# Fitting a helical minibinder to a mercury-binding protein

The target is the periplasmic mercury ion-binding protein, a small bacterial protein involved in mercury resistance.

Target sequence: MSHEKTVLRWASVLSLLTAPTWASIQTVMLSVSSMNCPVCPITVKKALNKVPGVSKTNMNFEKRQAIVTFDDAKTSVDALTRATRDAGYPSVLAGSRNE

The binder is an 84-residue minibinder that faces it with two helices.

Starting binder: SNAMTKMAKVIMIAFDEFEKKMSEKGYDEAIKLFGDFHEKNRGITDAKEFFKAFVKENADFFKKNGISEKEAQKIFADADAAVN

Backbone model:
Amino acid sequence: MSHEKTVLRWASVLSLLTAPTWASIQTVMLSVSSMNCPVCPITVKKALNKVPGVSKTNMNFEKRQAIVTFDDAKTSVDALTRATRDAGYPSVLAGSRNE
Amino acid sequence: SNAMTKMAKVIMIAFDEFEKKMSEKGYDEAIKLFGDFHEKNRGITDAKEFFKAFVKENADFFKKNGISEKEAQKIFADADAAVN
Repeated sequence: MSHEKTVLRWASVLSLLTAPTWASIQTVMLSVSSMNCPVCPITVKKALNKVPGVSKTNMNFEKRQAIVTFDDAKTSVDALTRATRDAGYPSVLAGSRNE
Repeated sequence: SNAMTKMAKVIMIAFDEFEKKMSEKGYDEAIKLFGDFHEKNRGITDAKEFFKAFVKENADFFKKNGISEKEAQKIFADADAAVN
């Protein structure tokens, strides 16, 4: 009973840190270093878009990157990197401080 | 190379437009046809000539997906102009 009132107080202060489970749309950057041809980005984008829960994929060929927007209740970074690997384009989560 | 980067950008812009105009199945087929055409036609080194040839070879496919040959040519031409 009191959990809803407590959640409302925490939501006003910590809403950026603890989103409701339905609201977890995330955007991540994957490094796809094997993307060495001008056609490669389309194949990678197609593979990522097939993953249930992915709503948007933007490719940056110059930086060898895929920017993927997804529902983290339906999928995960591991599923995204598995999809690109299975398509022949191994990828890793970017965002290391030295990347 | 810079040429490959520009070509990749043109391809991505053009295929974003195709995705808006096609069903999911049509779009997946377009990607396959483009990749197959690229593999068969590595000798076409001019990007504009390459796109024109791709559209001409696959005009029936585009028409079945509601895109005339002229519209498909324009989509690639507009994408090329946006990059170059």

The target's site centers on a largely nonpolar patch of Pro38, Val39, Pro41 and Ile42. Met59, Phe61 and Glu62 lie to one side, while Lys45, Lys46 and Lys50 form a positively charged rim.

All structures and binding effects described here are computed, not measured. Each step mutates the template, meaning the best binder so far, and is compared with it.

## The central patch and the lysine rim

Step 1 is M7A+I31V+G35A. The binder's Met7 rests on the target's Pro38, Ile31 meets Ile42 and Lys46, and Gly35 grazes Val39. Might this variant be expected to bind more poorly?

Prediction: No; it should bind better, and it becomes the template. All three positions keep their partners, and the binder's Ile11 now also reaches the target's Val39. Smaller side chains may let the helices settle closer, and alanine generally stabilizes a helix more than glycine, but no single mutation can be credited.

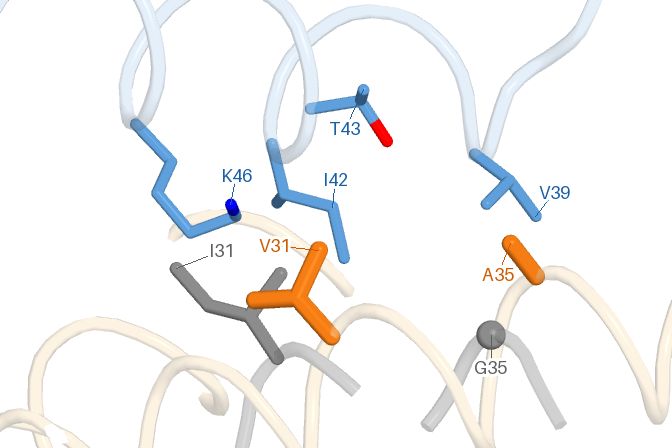
I31V and G35A near the target's Val39, Ile42, Thr43 and Lys46, with old side chains gray, new ones orange and target residues blue. Here and below, any dashes link polar atoms that lie close in one sampled model; a bond that most other predictions lack is treated as absent in the text.

Step 2, D28S, replaces an aspartate that lies against the target's Lys46 and forms a salt bridge with Lys50. Would this be a stronger or a weaker candidate for binding?

Prediction: Weaker, it seems. Serine only brushes the two lysines, and the binder's Glu24 also loses its bridge to Lys50. A short, neutral side chain probably offers this positive rim too little.

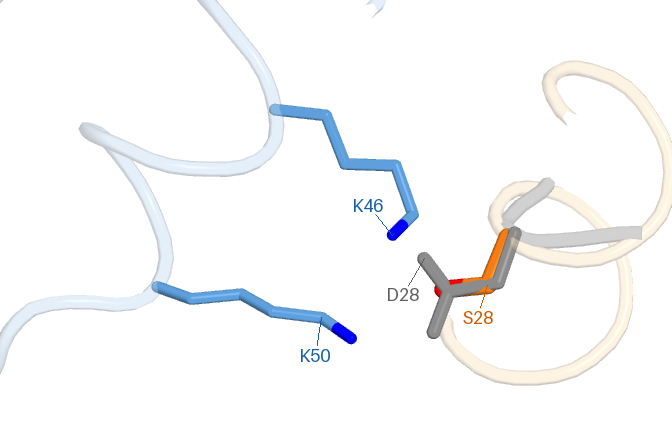
D28S beside the target's Lys46 and Lys50.

Step 3, F15V, removes an aromatic ring that sits on the target's Ile42. Does it weaken or strengthen the association?

Prediction: It weakens it greatly, leaving no reliable model of the complex. Valine is nonpolar too, but likely too short to fill the ring's space.

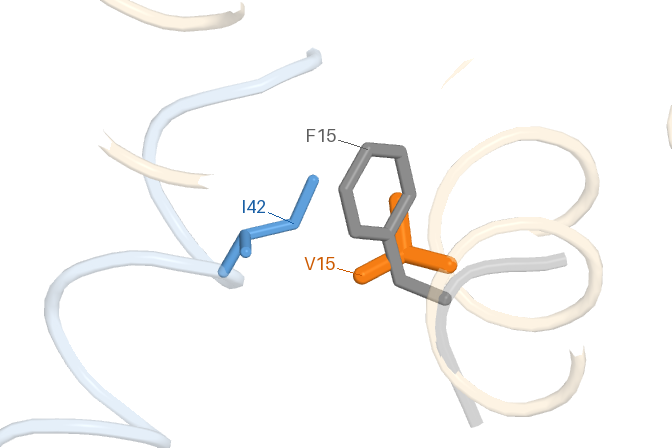
F15V and the target's Ile42.

Step 4, D16L, changes the aspartate that pairs with the target's Lys45. Should we expect poorer binding?

Prediction: Yes, much poorer, and the binder's placement becomes uncertain. Leucine is close to aspartate in size but cannot form a salt bridge, which suggests that the charge matters.

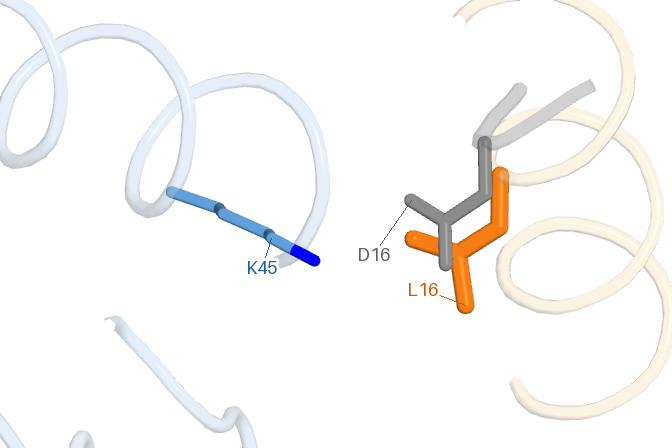
D16L and the target's Lys45.

Step 5 is M4P+D28R+A35R. The binder's Met4 touches the target's Pro38 and Phe61, Asp28 engages Lys46 and Lys50, and Ala35 skims Val39. Is this a stronger or a weaker candidate?

Prediction: Far weaker, with no dependable binding geometry. Proline can disturb a helix, Arg28 would bring positive charge to the lysines, and Arg35 may crowd the nonpolar patch. Any of these could be responsible.

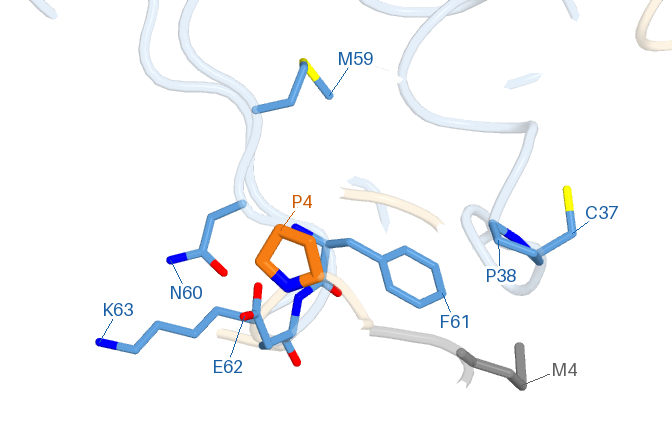
M4P, with the variant laid onto the earlier design's pose, near the target's Pro38, Met59, Phe61 and Glu62.

## The beginning of the first helix

Step 6, T5Y, enlarges a threonine that lies against the target's Glu62. Does this loosen or tighten the association?

Prediction: It loosens it considerably. Tyrosine touches both Phe61 and Glu62 on the target, but the binder's Ala7 loses Pro38 and its Ile11 loses Val39. The bulky ring may lever the helix away from the central patch, so an added contact need not be a gain.

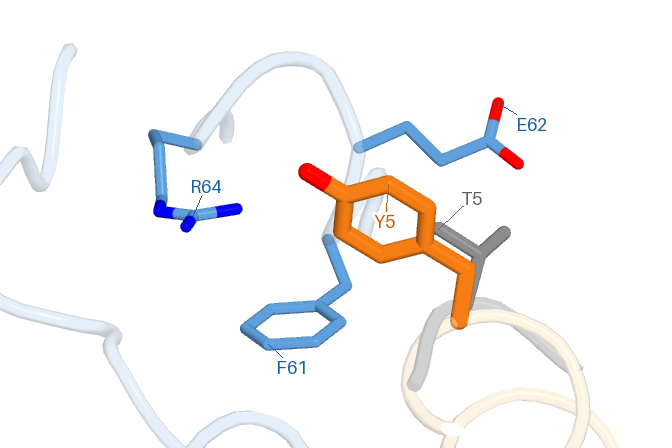
T5Y among the target's Phe61, Glu62 and Arg64.

Step 7 is T5K+D16E+A35G. In the template, Thr5 meets the target's Glu62, Asp16 bridges to Lys45, and Ala35 is just within reach of Val39. Might this variant bind more poorly?

Prediction: Yes, far more poorly; no trustworthy arrangement emerges. Both Lys5 and Glu16 carry charges opposite to their neighbors on the target, so matching charges is apparently not enough. Their extra length or the flexibility of Gly35 could be at fault.

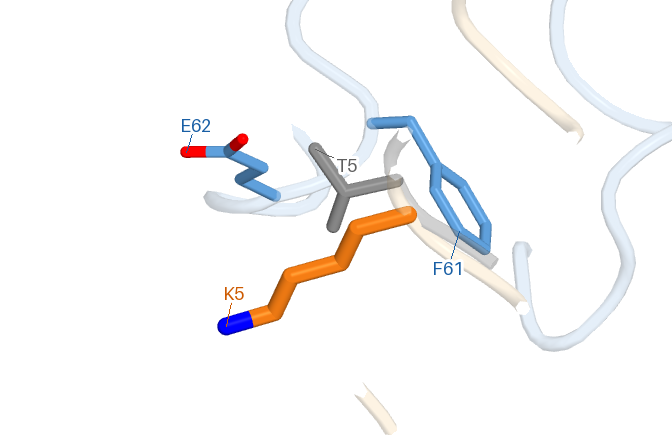
T5K near the target's Phe61 and Glu62.

Step 8, A7I, puts a larger, branched side chain where alanine touches the target's Pro38. Would it make a stronger or a weaker candidate?

Prediction: Stronger, it seems, and Ile7 joins the template. Its partner is still Pro38, but isoleucine probably covers more of that nonpolar ring than a lone methyl group can.

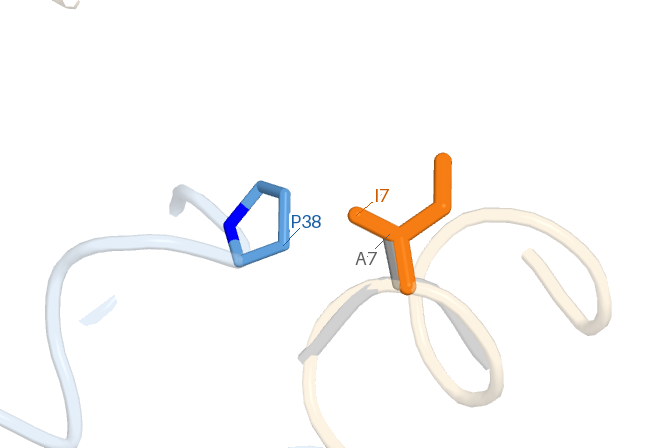
A7I against the target's Pro38.

## The acidic residues and the helical faces between them

Step 9, D28N, turns the carboxylate facing the target's Lys46 and Lys50 into an amide. Does this weaken or strengthen the association?

Prediction: It weakens it sharply. Asparagine still lies against Lys46, but neither it nor the binder's Glu24 bridges to Lys50. Since the shape is nearly unchanged, this points to charge, as serine did. The contacts do not explain why asparagine fares worse than serine.

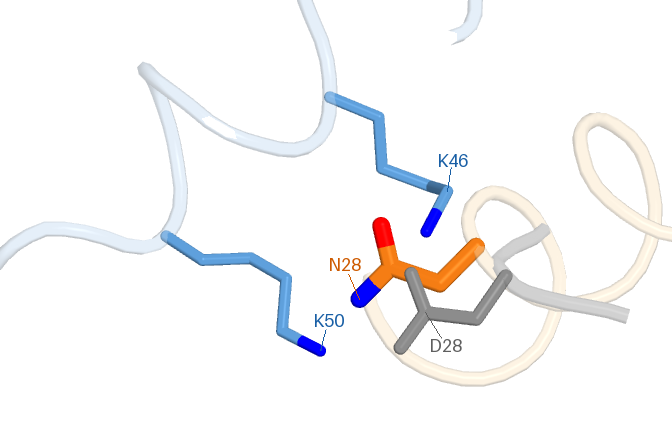
D28N beside the target's Lys46 and Lys50.

Step 10, E24R, reverses the charge of the binder's other partner for the target's Lys50. Is poorer binding to be expected?

Prediction: Yes, poorer binding is expected. Arginine trades the salt bridge for a hydrogen bond to the backbone of the target's Asn49, and the binder's Thr5 parts from Glu62. That bond apparently cannot make up for placing a positive charge near a lysine.

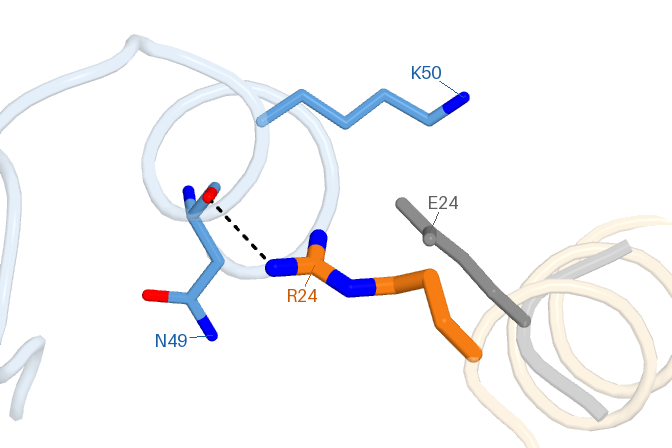
E24R near the target's Asn49 and Lys50.

Step 11, F15Y, adds a hydroxyl to the ring resting on the target's Ile42. Is the result a stronger or a weaker candidate?

Prediction: Much weaker. The ring stays on Ile42, but the surrounding contacts shift. The binder's Ile11 loses Pro38 and Val39, its Phe34 and His38 pick up Pro38, and its Asp28 moves its salt bridge from Lys50 to Lys46. The polar hydroxyl may be hard to accommodate without repositioning the binder.

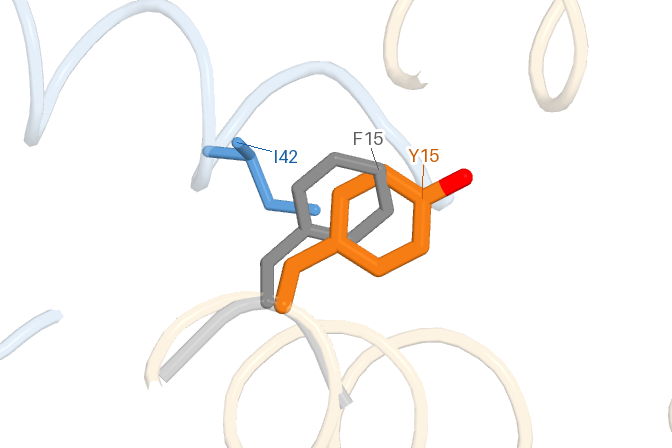
F15Y and the target's Ile42.

Step 12 is V31I+A35G+I67V. The binder's Val31 contacts the target's Ile42 and Lys46, Ala35 lightly touches Val39 and Thr43, and Ile67 sits in a loop with no lasting target contact. Does the combination weaken or strengthen the association?

Prediction: It weakens it severely, and no convincing complex forms in the model. Two of these mutations undo parts of step 1, consistent with a preference for Val31 or Ala35. However, I67V could also have unsettled the binder's fold.

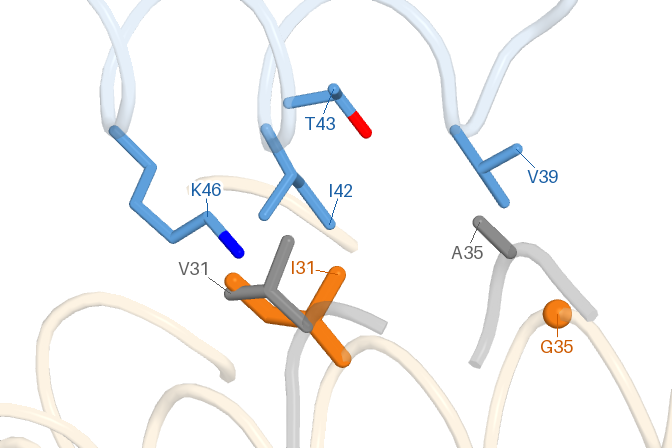
V31I and A35G near the target's Val39, Ile42, Thr43 and Lys46.

Step 13, D16T, places a small polar residue at the salt bridge with the target's Lys45. Might it bind more poorly?

Prediction: Yes, much more poorly. Threonine hardly reaches Lys45, and a new contact between the binder's Tyr27 and the target's Lys46 does not compensate. As with leucine, the missing negative charge is the likely cause.

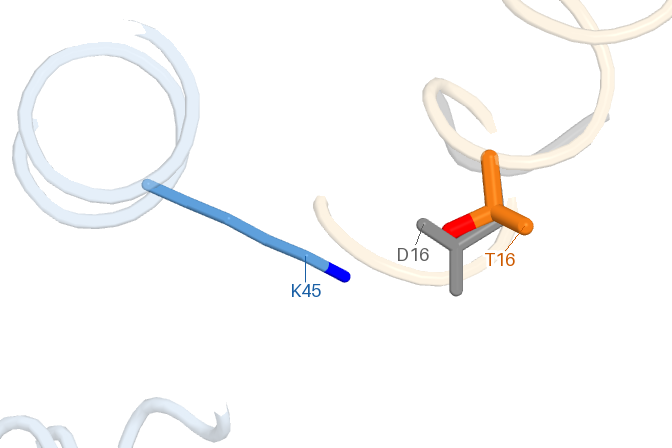
D16T and the target's Lys45.

## The nonpolar surface around the target's Ile42

Step 14, M12I, replaces a methionine that spans the target's Pro41 and Met59. Would this be a stronger or a weaker candidate?

Prediction: Neither; it seems about equivalent, so the template keeps Met12. Isoleucine holds on to Pro41 but not Met59, suggesting some tolerance for different nonpolar shapes here.

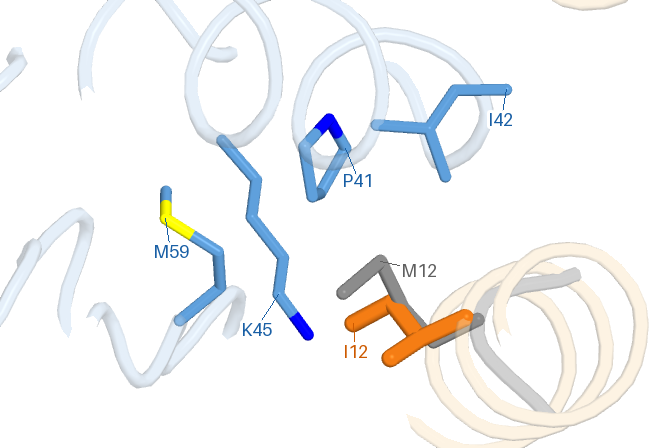
M12I among the target's Pro41, Ile42, Lys45 and Met59.

Step 15, I11L, moves the branch point of a side chain that touches the target's Pro38, Val39 and Ile42. Does it loosen or tighten the association?

Prediction: It loosens it. Leucine keeps all three partners, but the second helix's contacts change. The binder's Val31 loses Lys46, its Phe34 loses Ile42, its His38 gains Pro38, and its Asp28 bridges to Lys46 instead of Lys50. The shape of residue 11 seems to influence how the neighboring helix sits.

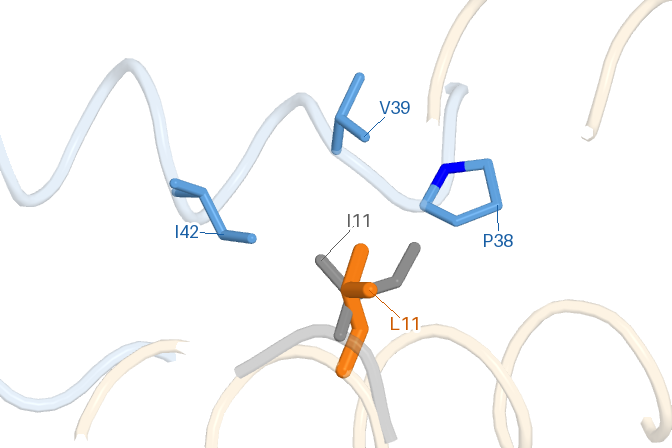
I11L against the target's Pro38, Val39 and Ile42.

Step 16, M12L, offers another branched substitute for the methionine on the target's Pro41 and Met59. Should we expect poorer binding?

Prediction: No; it should bind better, and Leu12 enters the template. Leucine keeps both partners and adds the target's Ile42. Branching farther from the backbone than isoleucine, it probably fits this hollow more fully, while being less flexible than methionine.

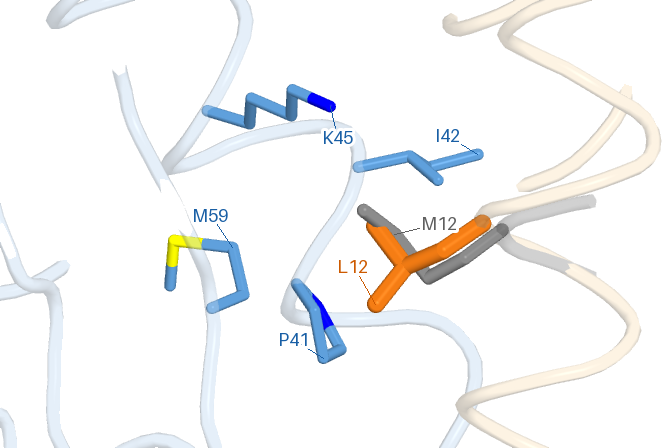
M12L among the target's Pro41, Ile42, Lys45 and Met59.

Step 17 is L12M+V31A+F34Y. The binder's Leu12 touches the target's Pro41, Ile42 and Met59, Val31 meets Ile42, Thr43 and Lys46, and Phe34 covers Val39 and Ile42. Is this a stronger or a weaker candidate?

Prediction: Far weaker, with no well-defined position on the target. Restoring methionine gives up the gain of step 16, but earlier templates tolerated it. A gap at position 31 or a hydroxyl at 34 may therefore add to the loss.

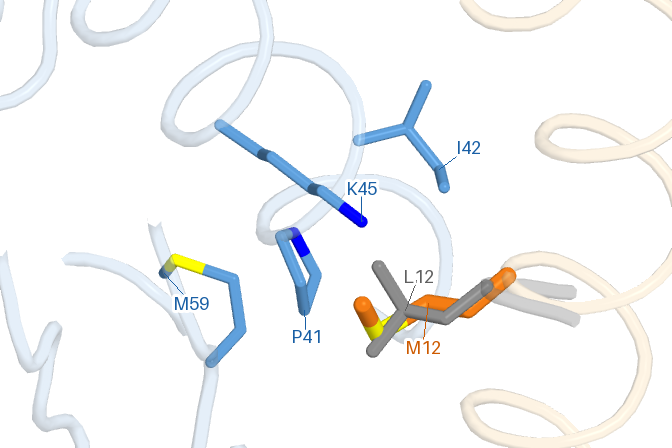
L12M near the target's Pro41, Ile42, Lys45 and Met59.

Step 18 is M4F+Y27R+F34E. The binder's Met4 rests on the target's Phe61, Tyr27 on Lys46, and Phe34 on Val39 and Ile42. Does this set weaken or strengthen the association?

Prediction: It weakens it greatly, and the modelled complex is unreliable. Arg27 may repel Lys46, Glu34 would bring charge onto a nonpolar surface, and Phe4 may be too bulky. Their separate effects are unknown.

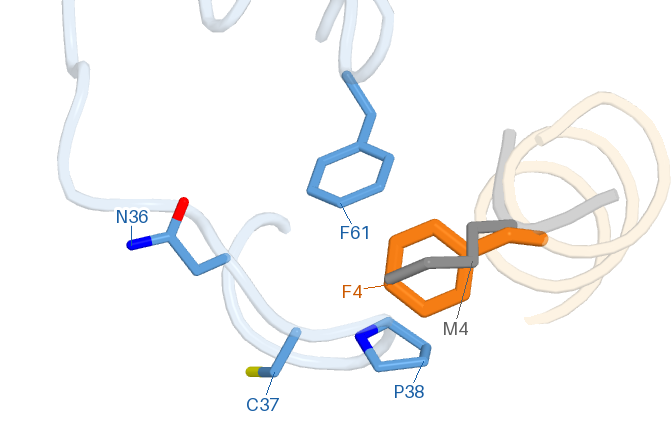
M4F near the target's Asn36, Cys37, Pro38 and Phe61.

## What this target wants from a binder

The best design comes from step 16 and differs from the start by M7I+M12L+I31V+G35A. It is predicted to bind far better than the starting binder, with a confidently modelled interface.

Final binder: SNAMTKIAKVILIAFDEFEKKMSEKGYDEAVKLFADFHEKNRGITDAKEFFKAFVKENADFFKKNGISEKEAQKIFADADAAVN

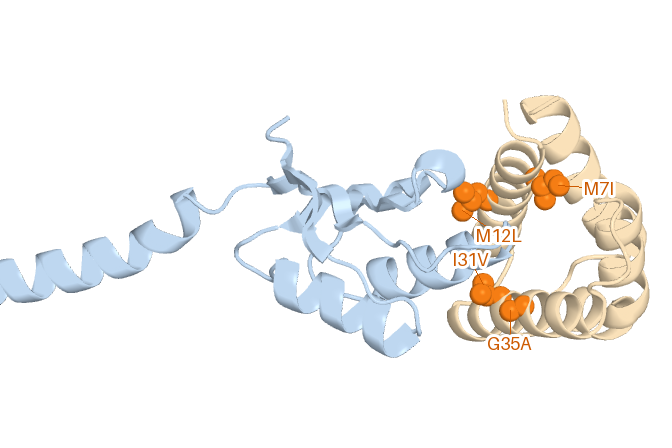
The whole final complex, with the target pale blue, the binder pale orange and the side chains that differ from the start as orange spheres.

The predictions favor a closely fitted nonpolar center. On the binder's first helix, that means Ile7 on the target's Pro38, Ile11 across Pro38, Val39 and Ile42, Leu12 between Pro41, Ile42 and Met59, and Phe15 on Ile42. The second helix contributes Val31 and Phe34, with Ala35 alongside, although these were only changed in combinations.

At the rim, the predictions favor acidic side chains: the binder's Asp16 for the target's Lys45, and Glu24 and Asp28 for Lys50. They argue against neutralizing or reversing these charges, putting a bulky ring at binder position 5, or shrinking Phe15 or giving it a hydroxyl. Even similar nonpolar residues need comparing at each position, since the models prefer isoleucine at 11 and leucine at 12.